A tyrosine sits among the strands of the target, a DUF7678 domain-containing protein from Paenibacillaceae, on a surface it shares with glutamines, a histidine and charged loop residues. The binder is a helical minibinder of 63 residues. All structures and binding changes described here are computational predictions rather than observations.

Target sequence: MAMTSTCSWGLGMCYAGEINGYKIHAQVLEHPSKQGIAEGRIVQFYISKSGLFSLGHCELSYSRGWDSVPSTGALRAVVEQAVRQIDGKQIDWAVERQR

Starting binder sequence: DKELRHLFVMFIMPFQRYFRLRRRLKRRGASRSAIRRLRRSFRRDLAELIEDFERYLRRLARQ

Folding the sequences together gives this model.
């Protein structure tokens, strides 16, 4: 299991876990949203290799929009796995990059 | 508590994101309008975060 729900949060759930050695935190809504990754249910998504988020160790940050799209294949693979687990779909990065 | 640590991360990340992006924009000489847009986005994130936290506290009080 790559990620599991940890608690109710907002209009959905908090998710936490690890994908390919990266620590993950997410907010996942009950239903797809225009503000979610690939218009899915994930509206906040944070990735850190070290997991020391309080020290600013965050390689990727999505909060109802990308800070920057994933710059490496490794980071893209983590996001792809999360979206597959939560929404059961594939990301078209050409489309996602335009959002 | 692991659950509490997870919630702490969700709480601090909007702040760290805002300051990181603001610093990046200032370094690149971004326009005042770009900084204002970032500030508005942050205020929206903060308002949602406060609302989410209030819901969480109400659920704890009912247990």
């Amino acid at each position: 299991m790559a990620m599991t729900s940890t608690c109710s949060w907002g209009l959905g759930m908090c998710y936490a876990g690890e994908i390919n050695g990266y620590k993950i935190h997410a907010q996942v809504l009950e239903h797809p949203s225009k503000q979610g990754i690939a218009e899915g249910r994930i509206v906040q998504f944070y990735i850190s290799k070290s997991g020391l988020f309080s020290l600013g160790h965050c390689e990727l940050s999505y909060s109802r929009g990308w800070d920057s799209v994933p710059s490496t294949g490794a980071l893209r693979a983590v996001v792809e796995q999360a979206v597959r687990q939560i929404d059961g779909k594939q990301i078209d990065w050409a489309v996602e990059r335009q959002r | 508590d692991k659950e509490l640590r997870h919630l702490f991360v969700m709480f601090i990340m909007p702040f760290q994101r805002y300051f990181r992006l603001r610093r990046r924009l200032k370094r690149r000489g971004a326009s005042r309008s770009a900084i204002r847009r970032l500030r508005r986005s942050f205020r929206r994130d903060l308002a949602e975060l406060i609302e989410d936290f209030e819901r969480y506290l109400r659920r704890l009080a009912r247990q």

Each step makes substitutions in the template, the best binder so far.

## Step 1: positions 9, 49 and 59

With V9->Q, L49->F and R59->Q, predicted binding is reduced. In the template, V9 rests against target H25 and F53, L49 touches target W9, and R59 hydrogen-bonds to target S8. The variant cannot be placed reliably, and no single substitution can be blamed.

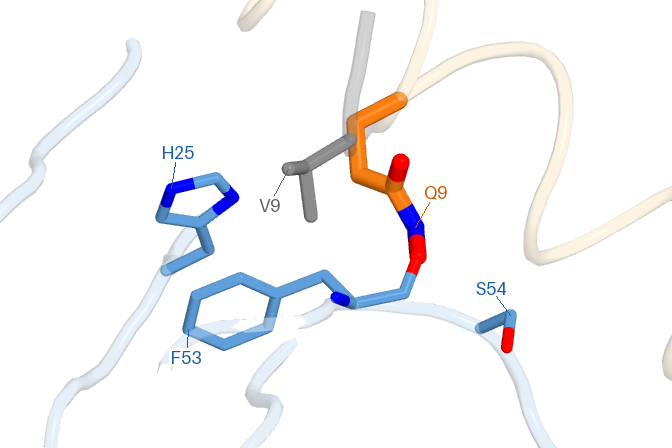
V9->Q, with the old side chain in gray, the new one in orange, and target H25, F53 and S54 in blue. Each close-up shows one of several predicted models, with close polar atoms joined by dashes; the text goes by what most predictions agree on, which may be fewer bonds.

## Step 2: positions 17, 53 and 55

R17->D, F53->N and R55->L are together expected to reduce affinity sharply. R17 forms a salt bridge with target D67, while binder F53 and R55 cover target W9 to L11. No dependable binding mode emerges. An aspartate could repel D67, though the other substitutions may also contribute.

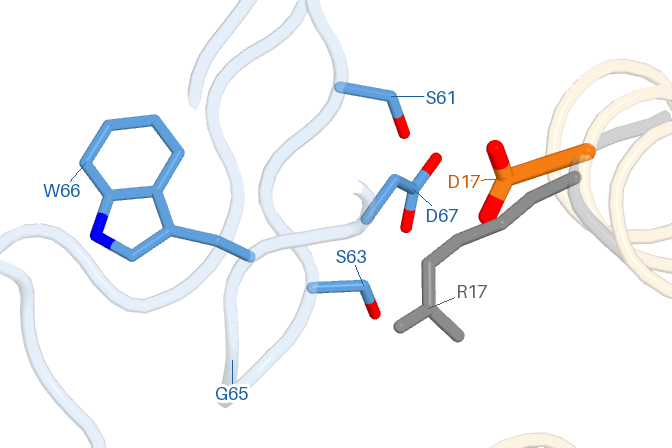
R17->D, overlaid on the template's pose, near target S61, S63 and D67.

## Step 3: position 17

R17->S alone is expected to hurt binding. The variant's placement is uncertain, but a short, neutral serine presumably cannot replace arginine's reach to target S63 or its charge pairing with D67.

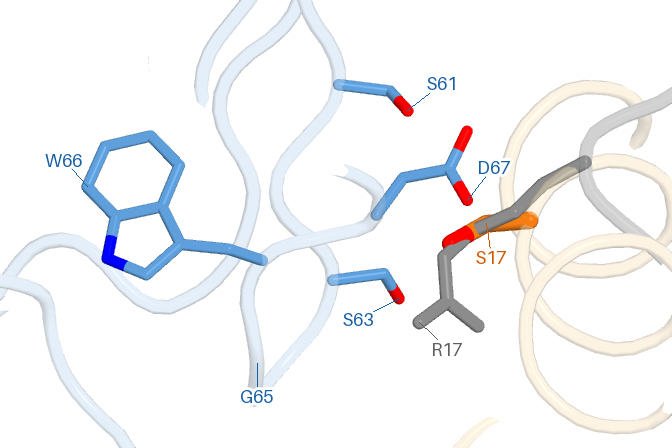
R17->S beside target S61, S63 and D67.

## Step 4: position 14

P14->A improves predicted binding and enters the template. The proline, in helix 1, only grazes target Q44 and Y46, and alanine only grazes Y46. The binder shifts, however: R17, R44 and D45 gain packing against target Y46, R64 and Q44, respectively, while L7, I12 and M13 leave target W9, S54 and C58. Proline cannot donate a backbone hydrogen bond, so alanine may allow a more regular helix that seats differently.

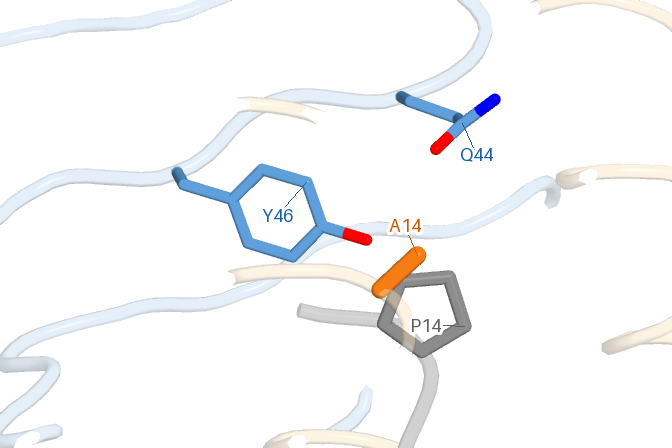
P14->A beside target Q44 and Y46.

## Step 5: position 17

R17->A greatly reduces predicted binding. The template's arginine now lies against target Y46 and S63 while pairing with D67. A methyl group offers neither that length nor that charge, which may explain why no clear arrangement is found.

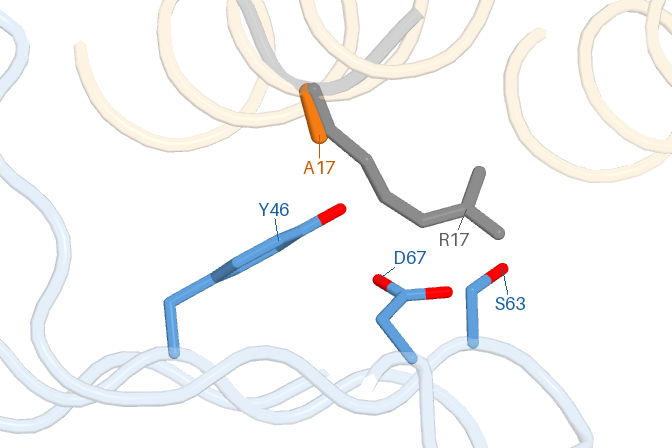
R17->A with target Y46, S63 and D67.

## Step 6: positions 6, 20 and 56

Combining H6->F, R20->Q and Y56->M is expected to hurt binding severely. In the template, H6 hydrogen-bonds to target H25 and R20 to target S61, while Y56 has no consistent partner. The variant's position is unresolved. Phenylalanine cannot make histidine's hydrogen bond and glutamine is shorter than arginine, so either change could matter.

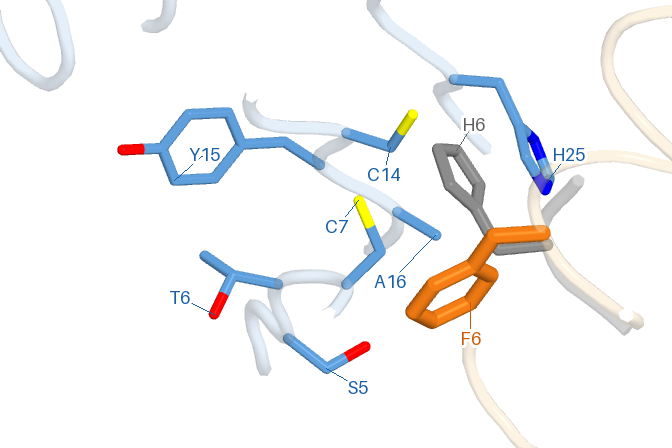
H6->F near target C14, A16 and H25.

## Step 7: position 10

Predicted binding is much reduced by M10->F. The methionine nestles among target strand residues H25, A26, Q27, Q44 and Y46. The variant has no reliable placement, and a rigid ring probably fits this space less well than a flexible chain.

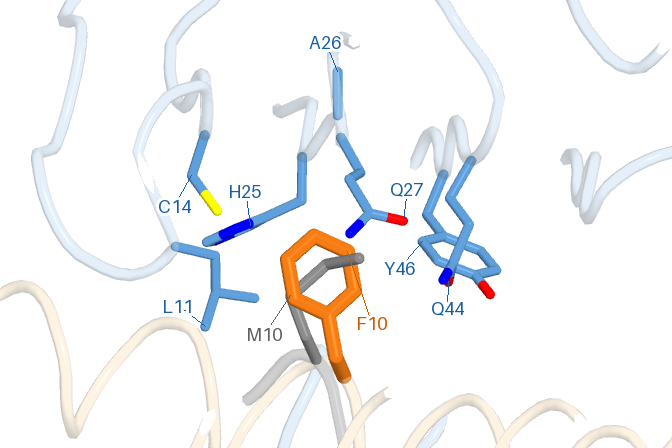
M10->F among target H25, A26, Q27, Q44 and Y46.

## Step 8: position 17

R17->H is expected to reduce affinity substantially. The modelled complex is uncertain, but histidine is shorter than arginine and mostly uncharged at neutral pH, making it an unlikely replacement in the salt bridge to target D67.

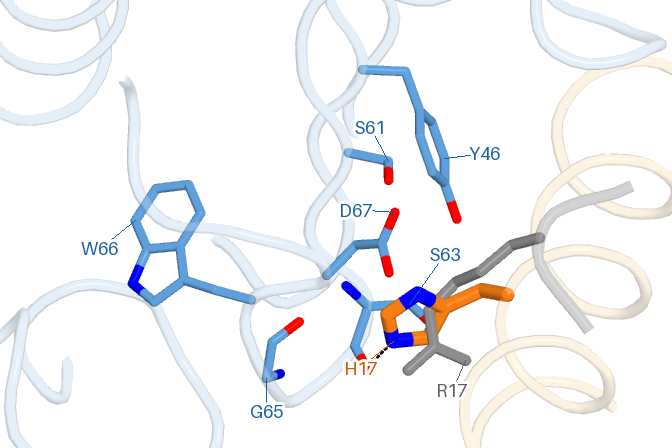
R17->H near target Y46, S63 and D67.

## Step 9: position 16

Q16->T leaves predicted binding essentially unchanged, and the template keeps Q16. Both side chains touch G56 in a target loop. Threonine adds a hydrogen bond to its backbone, perhaps merely replacing one with water.

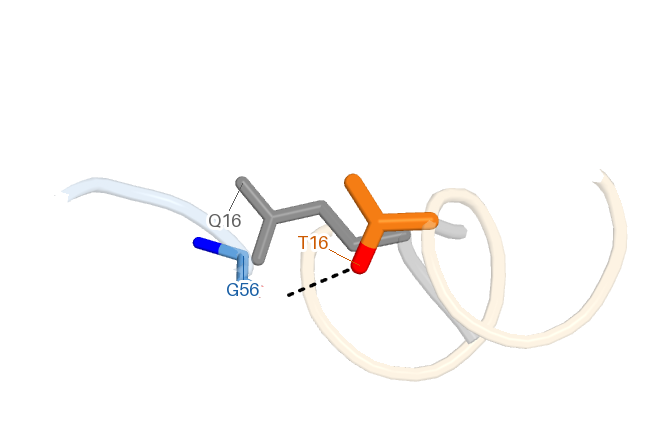
Q16->T beside target G56.

## Step 10: positions 10 and 49

Pairing M10->F with L49->N strongly reduces predicted binding. M10 is well seated on the target's strands, whereas L49 only brushes target Q27 and Q44. The variant cannot be positioned with confidence. Since M10->F is costly alone, this says little about N49.

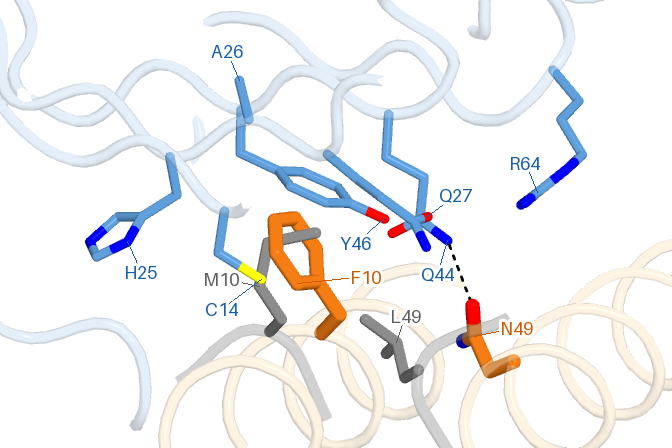
M10->F and L49->N with target H25, Q27, Q44 and Y46.

## Step 11: positions 9, 16 and 45

A large drop in affinity is expected from V9->Y, Q16->N and D45->T. In the template, V9 touches target H25, Q16 touches target G56, and D45 lies against target Q44 and hydrogen-bonds to S63. Crowding by tyrosine or loss of the carboxylate could be responsible, but no trustworthy structure separates these possibilities.

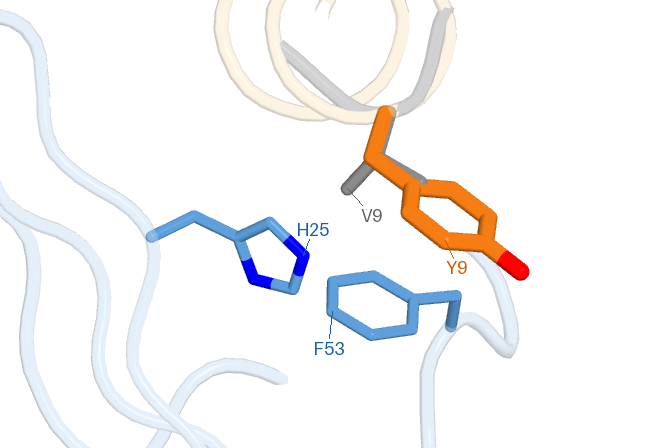
V9->Y near target H25 and F53.

## Step 12: positions 6 and 49

H6->T with L49->N is expected to enhance affinity, and both are carried forward. Threonine gives up histidine's contact with target H25, keeps C14 and A16, and adds Y15. Asparagine hydrogen-bonds to target Q44, which leucine scarcely reaches. Binder L7 and M10 also gain contact with target C14. Closer seating and a better polar match are both plausible causes, but neither substitution is tested alone.

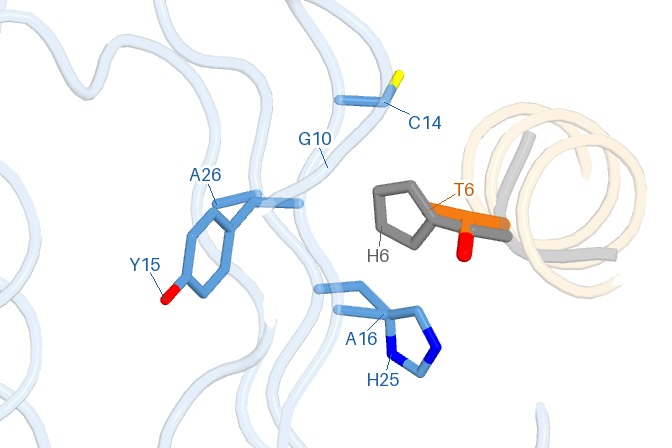
H6->T with target C14, Y15, A16 and H25.

## Step 13: positions 9, 10 and 13

With V9->T, M10->F and M13->L, predicted binding falls steeply. These binder residues form a nonpolar patch: V9 meets target H25 and L55, M10 lies on the strands, and M13 meets target Y46 and G56. No settled binding mode results, and M10->F could account for the loss by itself.

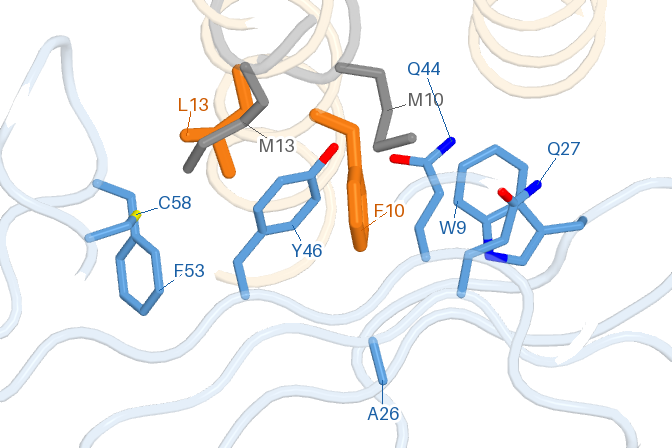
M10->F and M13->L near target Q27, Q44, Y46 and F53.

## Step 14: positions 3, 49 and 52

Predicted binding is improved by E3->H, N49->T and D52->N, which all join the template. H3 rests against target T6, whereas glutamate only skims target L11. T49 loses the hydrogen bond to target Q44 and has no stable contact. N52 keeps the packing against target M13 and the hydrogen bond to Q27, but leaves C14.

Nearby hydrogen bonds rearrange: R44 gains target S63, D45 gains target Q44, and E48 switches from target Q44 to Q27. This network on helix 2 may supply the benefit, which cannot be assigned to one substitution.

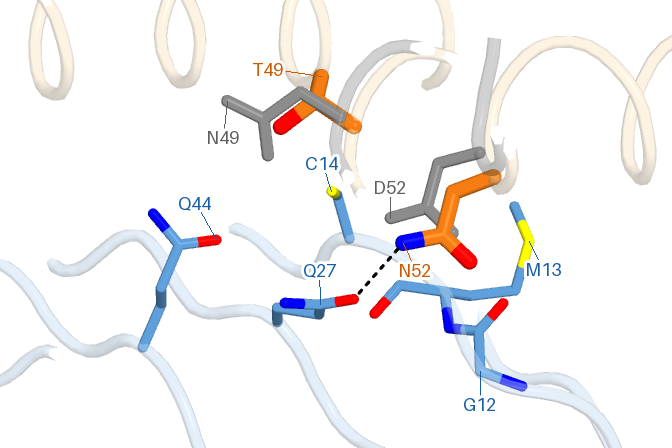
D52->N and N49->T with target M13, C14, Q27 and Q44.

## Step 15: position 48

E48->V is expected to hurt binding considerably. Glutamate hydrogen-bonds to target Q27 and forms a salt bridge with R64, whereas valine merely touches Q27. The binder shifts, gaining packing against target F53 and C58, while R17, R44 and D45 lose interactions with target Y46, S63 and Q44, respectively. E48 therefore appears to help hold the binder in register.

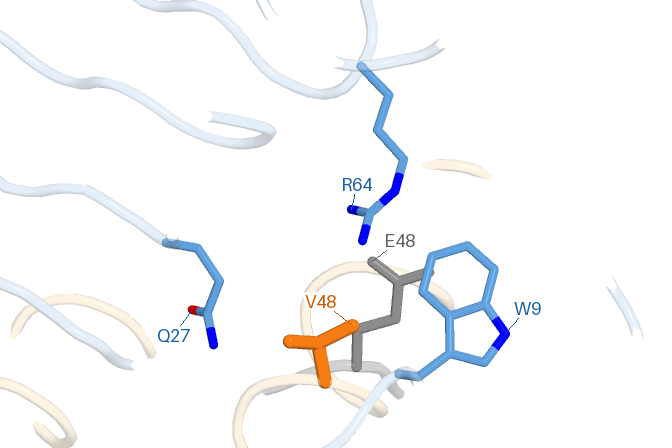
E48->V near target W9, Q27 and R64.

## Step 16: positions 6, 16 and 41

T6->M, Q16->E and S41->Q together greatly reduce predicted binding. Binder T6 fits against target C14, Y15 and A16, Q16 touches target G56, and S41 hardly reaches target S63. Methionine may be too long for position 6, but the variant's placement is doubtful and the effects cannot be separated.

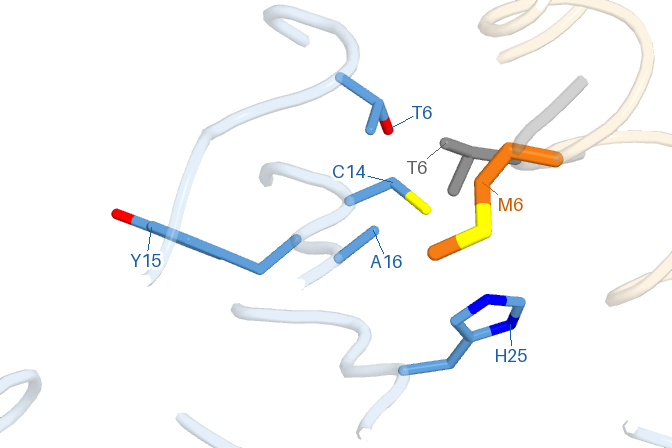
T6->M beside target C14, Y15 and A16.

## Step 17: position 21

L21->F is expected to reduce affinity sharply. Leucine lies against target D67, the partner of binder R17. A bulkier ring might disturb that pair, though without a credible structure the contacts do not explain so large a loss.

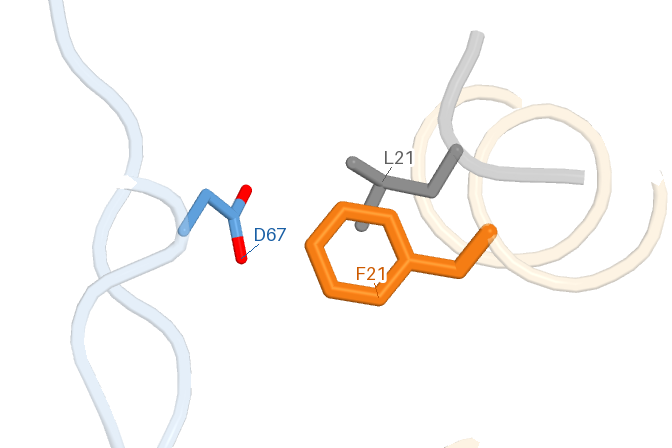
L21->F beside target D67.

## Step 18: position 10

With M10->Y, predicted binding is strongly reduced. Tyrosine keeps target C14 and Y46 and hydrogen-bonds to the backbone of A26, but loses methionine's packing against H25, A26, Q27 and Q44. Binder T6 trades target Y15 and A16 for C7, and L7 leaves target C14. As with phenylalanine, the ring seems to be the wrong shape, and the new hydrogen bond does not compensate.

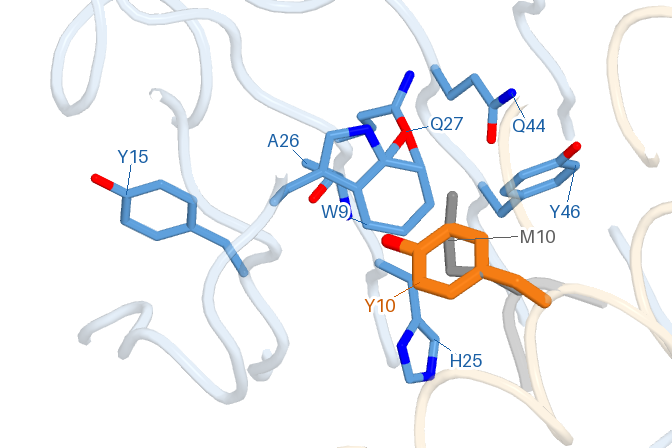
M10->Y among target H25, A26, Q27, Q44 and Y46.

## The resulting design and the target's preferences

The best design comes from step 14, with predicted binding greatly improved over the start. Its net substitutions are E3->H, H6->T, P14->A, L49->T and D52->N.

Final binder sequence: DKHLRTLFVMFIMAFQRYFRLRRRLKRRGASRSAIRRLRRSFRRDLAETIENFERYLRRLARQ

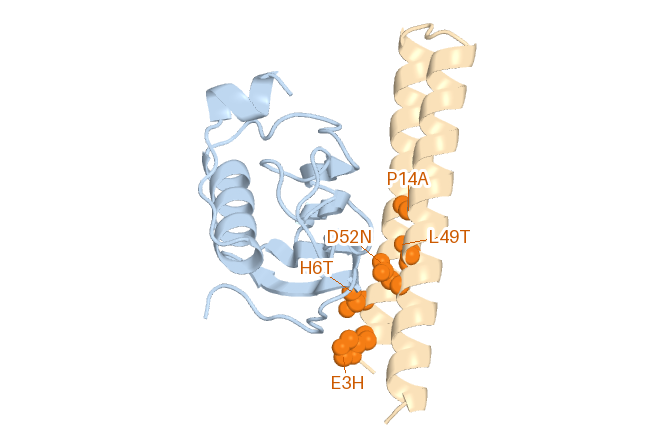
The final complex, with the target in pale blue, the binder in pale orange and side chains that differ from the start as orange spheres.

On helix 1, the predictions favor a flexible methionine at position 10, set against the target's strands beside Y46, and a long, positive arginine at 17 to pair with target D67. They prefer leucine to phenylalanine at 21 and alanine to proline at 14, while position 16 accepts glutamine or threonine. V9 and M13 extend the binder's nonpolar patch, although neither is tested alone.

On helix 2, the predictions favor a polar face, with glutamate at 48 engaging target Q27 and R64, and binder R44, D45 and N52 hydrogen-bonding across target S63, Q44 and Q27. Binder H3, T6, T49 and N52 are supported only as parts of combined changes. The clearest things to avoid, by these predictions, are aromatic rings at 10, shorter side chains without a positive charge at 17, and valine in place of the acid at 48.